The starting design is a 65-residue minibinder of three helices, set against the factor H binding protein-like C-terminal domain-containing protein of Neisseria weixii, possibly just one domain of it. Its first helix lies across the target's strands, while all three gather around the target's N-terminal helix. Every structure here is a computer model, and every effect on binding is predicted from those models rather than measured.

Target sequence: MVTAPGFKENLDAEDVSFDTVRGYATQNLPSGGKFNYVGEALSQDQTGRLNYTVDFAAKTGSGFISDIAGGISLNEGRIGAMSHTNPDNTSISGYGISSTAHSNNGLSSTYKLGFFGPEADEIVGVVTSDHGDVGFGGKKQ

Starting binder: QEDLFEIFAEKFLKIFLKSVKKKFGEEGEKILEEKFKELMKNPEVSALDVVRFFKNLKEILKKVS

Binder Leu4, Phe5, Phe8, Phe12, Ile15 and Phe16 form a nonpolar stripe over the strands. Binder Val20, Phe24, Ile31, Leu57 and Ile60 surround target Phe7. Each design is made from the best one so far, the parent, and compared with it.

The first design, p.Ile15Asp, changes a helix 1 residue that rests against target Ser43, Gln44, Asp133 and Val134. Predicted affinity falls sharply, and the parent stays. The binder can no longer be placed reliably. Probably this site needs nonpolar bulk, and a carboxylate pays heavily for shedding its water there.

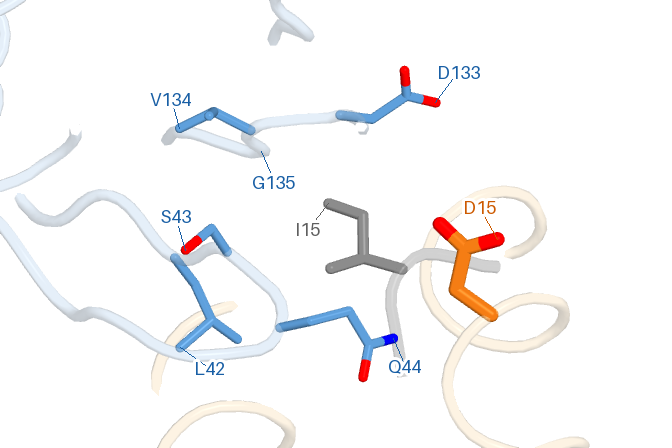
Close-up of p.Ile15Asp, with the old side chain gray, the new one orange, and target residues including Asp133 and Val134 blue. These views use one predicted model apiece and draw its polar contacts as dashes; the text goes by what most predictions agree on, which may be fewer bonds.

In p.Phe16His/p.Glu27Asp/p.Leu48Phe, the original phenylalanine touches target Leu42, Ser43 and Gln44, the glutamate target Ala4, and the leucine target Gly138 and Lys139. This design is predicted to bind more weakly and is dropped. The histidine keeps only target Leu42, and the aspartate hardly reaches Ala4. Binder Phe48 keeps target Lys139 and adds a backbone hydrogen bond to target Glu122. Thinner packing may be responsible, along with a lost salt bridge between binder Asp3 and target Arg22.

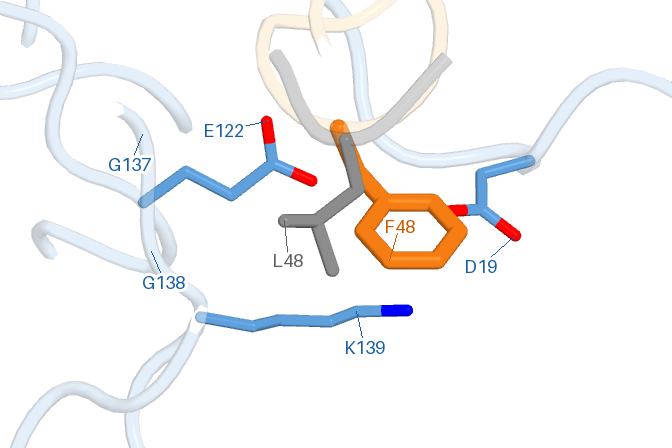
The p.Leu48Phe change beside target Glu122, Gly138 and Lys139.

Next, p.Val20Ile/p.Ala47Ser/p.Leu57Phe/p.Ile60Leu alters the cluster around target Phe7, plus an alanine whose backbone hydrogen-bonds to target Glu122. The set is expected to reduce affinity greatly and is discarded. No dependable pose emerges. Larger or differently branched side chains may crowd target Phe7, though no single change can be blamed.

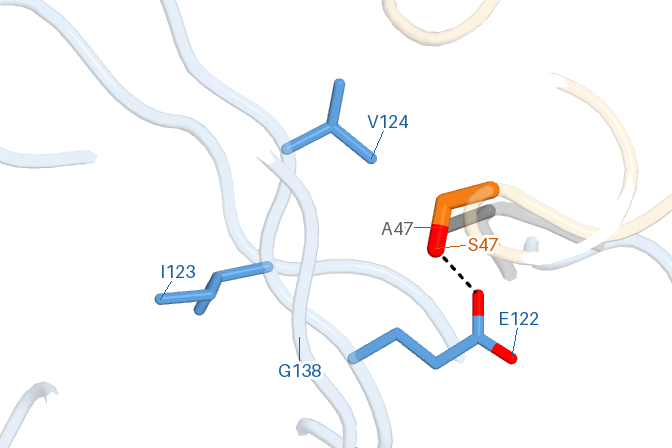
The p.Ala47Ser change near target Glu122 and Val124.

With p.Phe53Trp, the change falls on a helix 3 residue that only grazes target Glu14. Predicted affinity is essentially unchanged, so the parent stays. The larger ring now lies against that glutamate, while binder Lys55 loses its packing with target Glu40, perhaps an even trade.

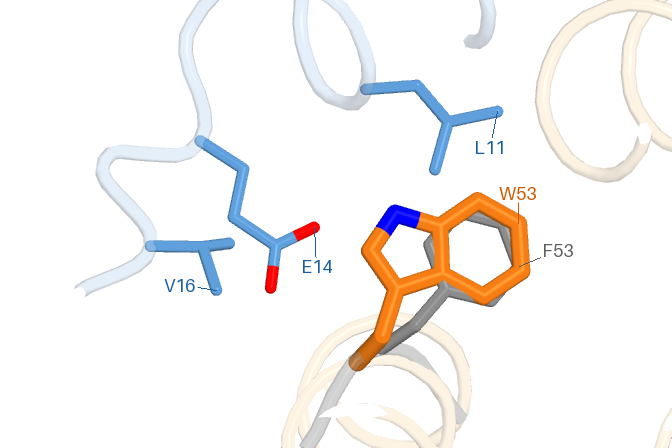
The p.Phe53Trp change with target Leu11, Glu14 and Val16.

In p.Ile7Val/p.Asn56Arg/p.Lys58Gln, the isoleucine touches target His84, the asparagine hydrogen-bonds to target Glu14, and the lysine to the backbone of target Ser43 and Gln46. Predicted affinity rises, and this becomes the parent. The valine retains its contact, and the arginine forms a salt bridge with target Glu14. The glutamine keeps the backbone bonds, leans on target Asp45 and hydrogen-bonds to target Thr47. Binder Lys62 also engages target Asp45, and binder Pro43 pairs backbone to backbone with target Arg22. The richer polar network plausibly explains the gain, but the credit cannot be divided.

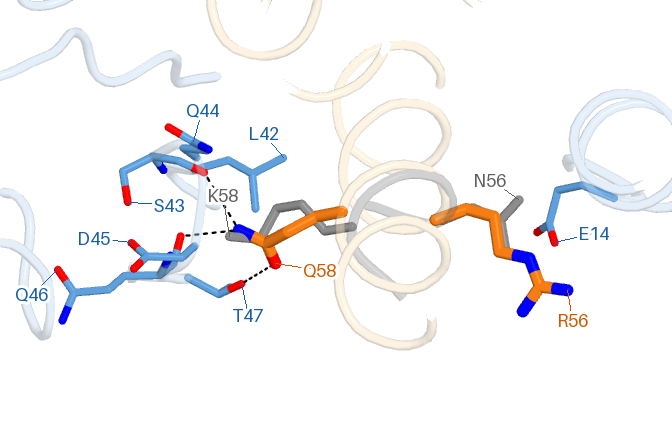
The p.Lys58Gln and p.Asn56Arg changes with target Glu14, Asp45 and Thr47.

The design p.Glu6Ala/p.Leu32Ile/p.Leu57Glu/p.Gln58Asn changes a glutamate that brushes target Arg22, leucines that touch target Phe7, and the newly installed glutamine. It is predicted to bind far more weakly and is set aside. Its placement is uncertain. A charge beside target Phe7 is a likely liability, and the shorter asparagine may fall short of the glutamine's partners.

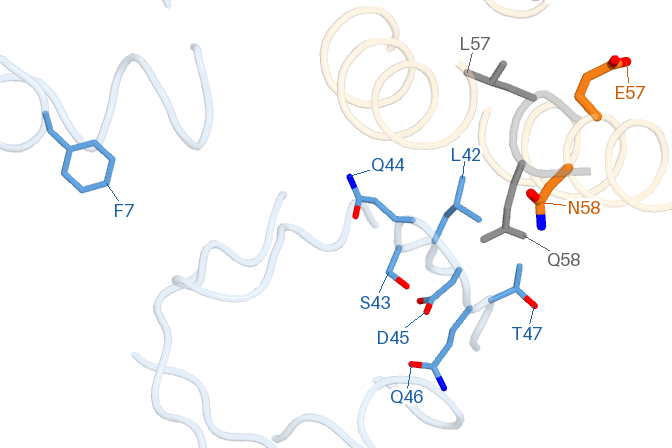
The p.Gln58Asn and p.Leu57Glu changes with target Phe7, Ser43 and Thr47.

In p.Asp3Leu/p.Leu39Met/p.Ile60Gln, the aspartate forms a salt bridge with target Arg22, the leucine meets target Phe18, and the isoleucine meets target Phe7, Asn10 and Leu11. Predicted affinity falls, leaving the parent in place. Binder Leu3 finds target Ile92, binder Met39 has no stable partner, and binder Gln60 loses target Leu11 while hydrogen-bonding to Asn10. These new contacts apparently cannot repay the lost salt bridge and the loss of backbone bonds to target Asn86 and Arg22.

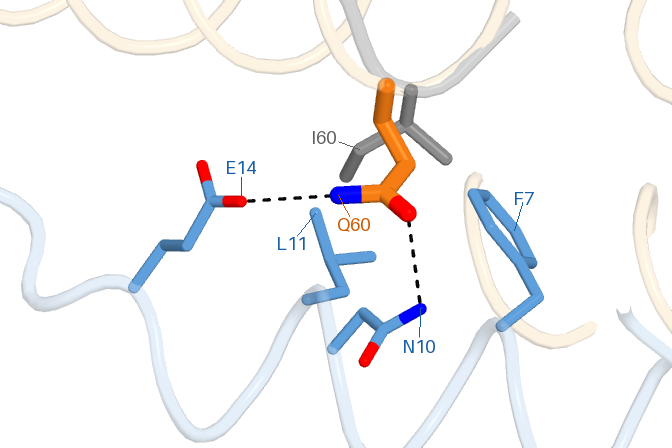
The p.Ile60Gln change beside target Phe7, Asn10 and Leu11.

The change p.Glu2Lys reverses the charge of a residue that hydrogen-bonds to target His84 and, through its backbone, to target Asn86. It is expected to enhance affinity and is carried forward. The lysine keeps only the backbone bond. Binder Gln1 now settles on target Asn86 and binder Phe5 on target Gly23, although binder Arg56 loses its salt bridge. The binder's N-terminus may simply sit better, but the contacts give no clear explanation.

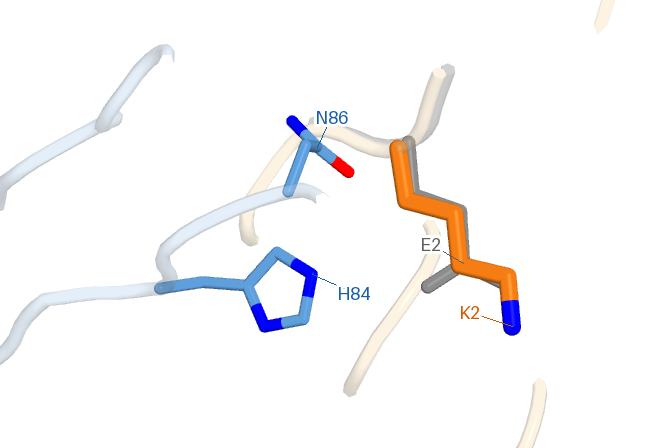
The p.Glu2Lys change with target His84 and Asn86.

In p.Gly28Phe/p.Gln58His/p.Val64Ile/p.Ser65Leu, the glycine skims target Ala4 and Phe7, the glutamine bonds to target Ser43, Gln46 and Thr47, the valine touches target Val2, and the serine has no regular partner. Predicted affinity falls steeply, and none is kept. Without a trustworthy pose, one can only suspect that a ring will not fit in the glycine's place, or that histidine disrupts the glutamine's network.

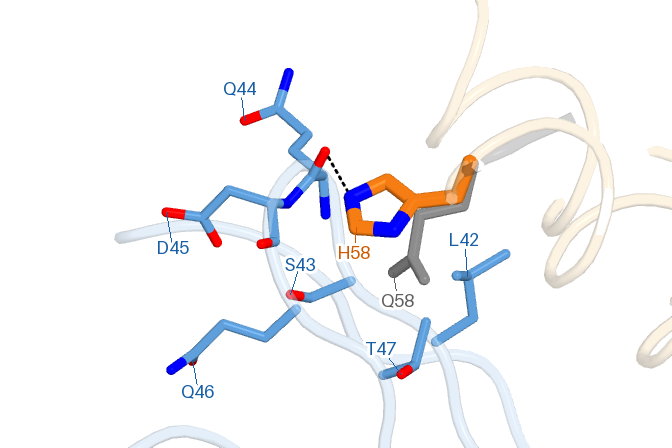
The p.Gln58His change with target Ser43, Gln46 and Thr47.

The design p.Gln1Arg/p.Pro43Ile/p.Phe53Tyr/p.Phe54Asp replaces a glutamine against target Asn86 and Asp88, the proline paired with target Arg22, a phenylalanine on target Leu11 and another just reaching target Leu42. It is predicted to bind much more weakly and goes no further. No convincing pose is found. An aspartate at binder position 54 may destabilize the helical bundle, although the other changes could contribute.

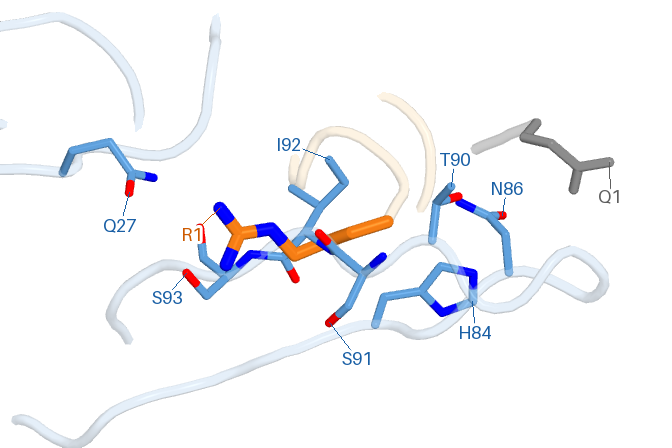
The p.Gln1Arg change, laid onto the parent's pose, near target His84, Asn86 and Ile92.

In p.Leu4Gly/p.Ile31Thr/p.Asp49Glu, the leucine nestles among target Ala25, Ser83, Ile92 and Ser93. The isoleucine touches target Ala4, Phe7 and Lys8, and the aspartate touches target Val16 and Phe18, close to Asp19. A large fall in predicted affinity rules the set out. The glycine all but vacates its site, the threonine loses target Ala4, and the glutamate packs as before. The binder's N-terminus also releases target Asn86, suggesting that the leucine helps anchor it.

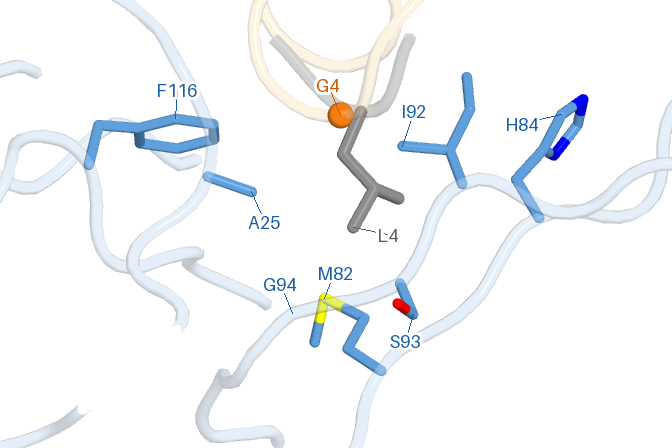
The p.Leu4Gly change among target Ala25, Ile92 and Phe116.

The same leucine changes in p.Leu4Met/p.Asn42Tyr/p.Pro43Tyr/p.Ala47Tyr, along with residues contacting target Phe18, Arg22 and Glu122, respectively. These changes are expected to reduce affinity severely and are dropped. Binder Met4 additionally reaches target His84 and Phe116, and binder Tyr42 keeps its partner. Binder Tyr43 loses the backbone bond, and binder Tyr47 spreads over target Gly137 to Lys139, while binder Leu48 loses that lysine. The added bulk may distort the fit despite touching more surface.

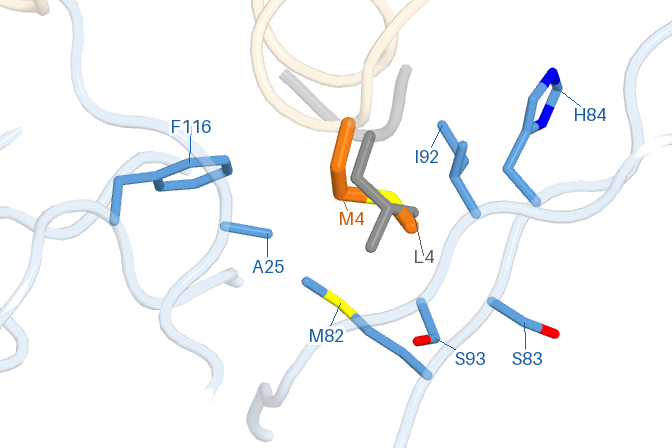
The p.Leu4Met change among target His84, Ile92 and Phe116.

In p.Gln1Asp/p.Met40Arg/p.Glu44Thr, the glutamine touches target Asn86 and Asp88, the methionine's backbone bonds to target Arg22, and the glutamate skirts the target loop from Phe18 to Arg22. Predicted affinity falls a long way, so the parent stands. The new aspartate and threonine make only glancing contact, and the arginine nothing lasting. Binder Asp3 loses its salt bridge, and binder Leu4 slips off target Ile92 and Ser93. Repulsion between the new arginine and target Arg22 is one possible cause.

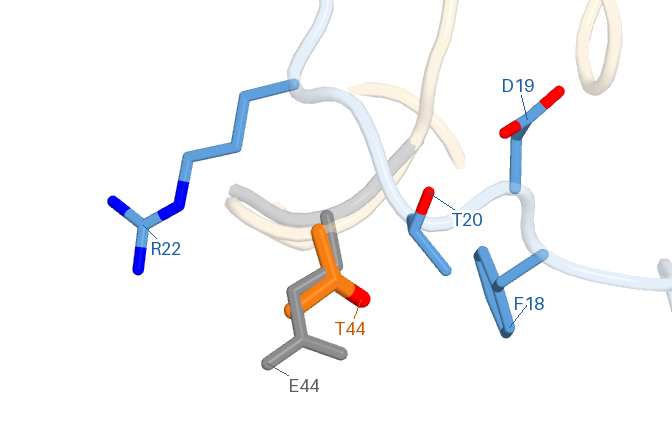
The p.Glu44Thr change beside target Phe18, Asp19 and Arg22.

The design p.Gln1Asp/p.Asn42His/p.Ser46Gly/p.Lys63Glu repeats the glutamine change and replaces an asparagine on target Phe18, a serine hydrogen-bonded to target Asp19, and a lysine with no consistent contact. It is predicted to bind more tightly and becomes the parent. Binder Asp1 touches target Asn86, despite the like charge of target Asp88 nearby, and binder His42 shifts to target Val16. The glycine makes scant contact, and the glutamate remains free. Binder Val45 moves from target Phe18 to Arg22, so the connecting loop may have found a better seat. Evidently p.Gln1Asp alone does not decide the outcome.

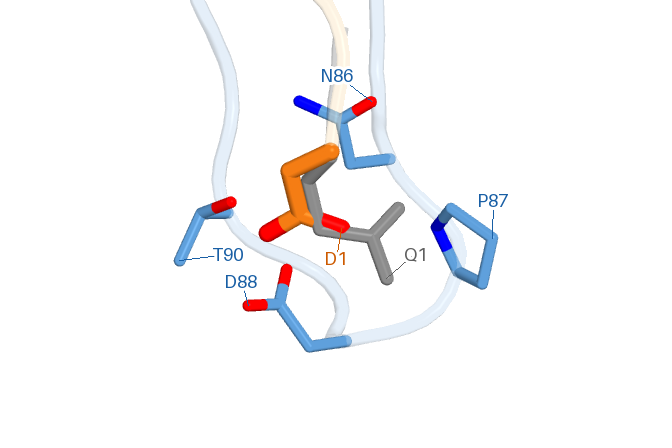
The p.Gln1Asp change near target Asn86 and Asp88.

In p.Phe16Trp/p.Leu32Phe/p.Ile60Val, the phenylalanine covers target Leu42 to Gln44, the leucine meets target Phe7, and the isoleucine target Phe7 and Asn10. Predicted affinity falls, and the changes are left behind. Each new residue keeps those partners, and the tryptophan adds a hydrogen bond to the backbone of target Gln44. However, binder Phe12 loses target Leu42, and binder Met40 and Pro43 lose their bonds to target Arg22. The larger rings may nudge the binder out of position.

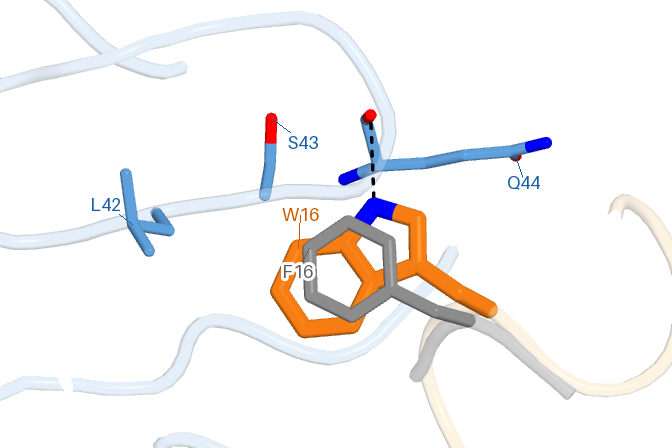
The p.Phe16Trp change over target Leu42, Ser43 and Gln44.

The change p.Leu4Ile moves the branch point of a side chain now touching target Ala25, Ile92 and Ser93. It is expected to reduce affinity and is not kept. Isoleucine retains those partners and adds target Met82, Ser83 and Phe116, so the contacts do not explain the result. Leucine's shape may suit this site, or the start of the helix, better.

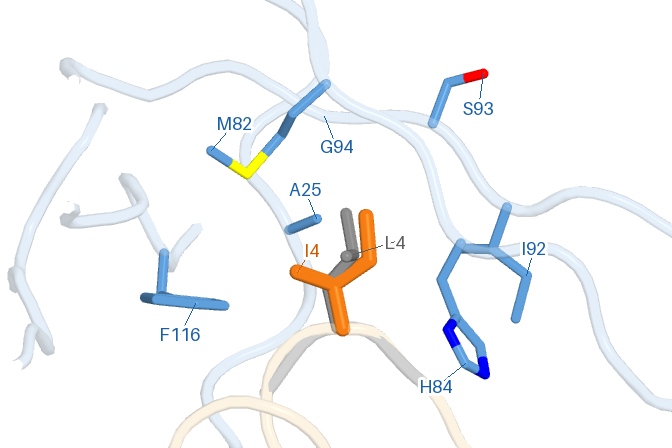
The p.Leu4Ile change among target Ala25, Met82 and Ile92.

In p.Ile15Arg/p.Met40Tyr/p.Val45Gln, the isoleucine rests on target Asp133 and Val134, the methionine's backbone bonds to target Arg22, and the valine touches that arginine while pairing backbones with target Gly23. This design is predicted to bind far more weakly and is rejected. No reliable pose remains. As with aspartate, a charge at binder position 15 may be poorly tolerated, though here its effect is not isolated.

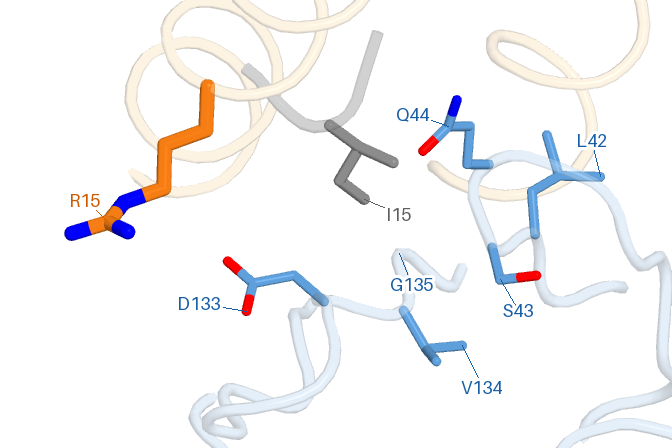
The p.Ile15Arg change, laid onto the parent's pose, near target Gln44, Asp133 and Val134.

The best design overall carries p.Gln1Asp/p.Glu2Lys/p.Ile7Val/p.Asn42His/p.Ser46Gly/p.Asn56Arg/p.Lys58Gln/p.Lys63Glu and is predicted to bind far more tightly than the start.

Final binder: DKDLFEVFAEKFLKIFLKSVKKKFGEEGEKILEEKFKELMKHPEVGALDVVRFFKRLQEILKEVS

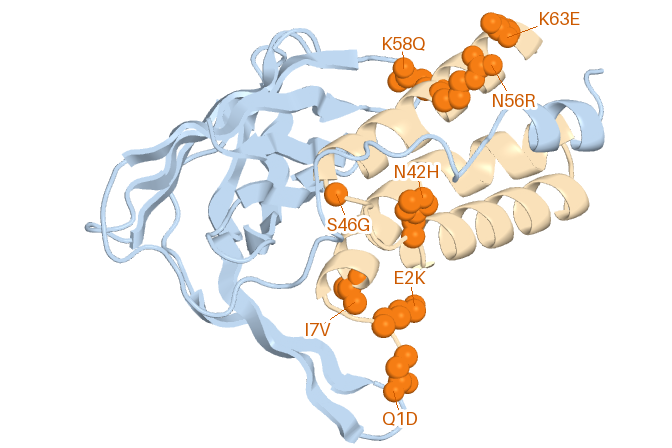
The whole final complex, with the target pale blue, the binder pale orange, and side chains that differ from the start as orange spheres.

The predictions favor keeping the nonpolar interface intact. Across the target's strands, that means binder Leu4, Ile15 and phenylalanines at positions 5, 8, 12 and 16, although the case for the first three rings rests on contacts alone. Around target Phe7, it means nonpolar side chains of the original size at binder positions 20, 24, 31, 32, 57 and 60, and probably glycine at 28.

The predicted gains come at the polar margins: lysine at binder position 2 and, within combined changes, Arg56, Gln58 and a loop carrying His42 and Gly46. The favored designs also hold target Arg22 through binder Asp3 and backbone hydrogen bonds. The predictions argue against charge at binder position 15, and probably at 54 and 57, against replacing binder Leu4, and against adding bulk where the surfaces already meet.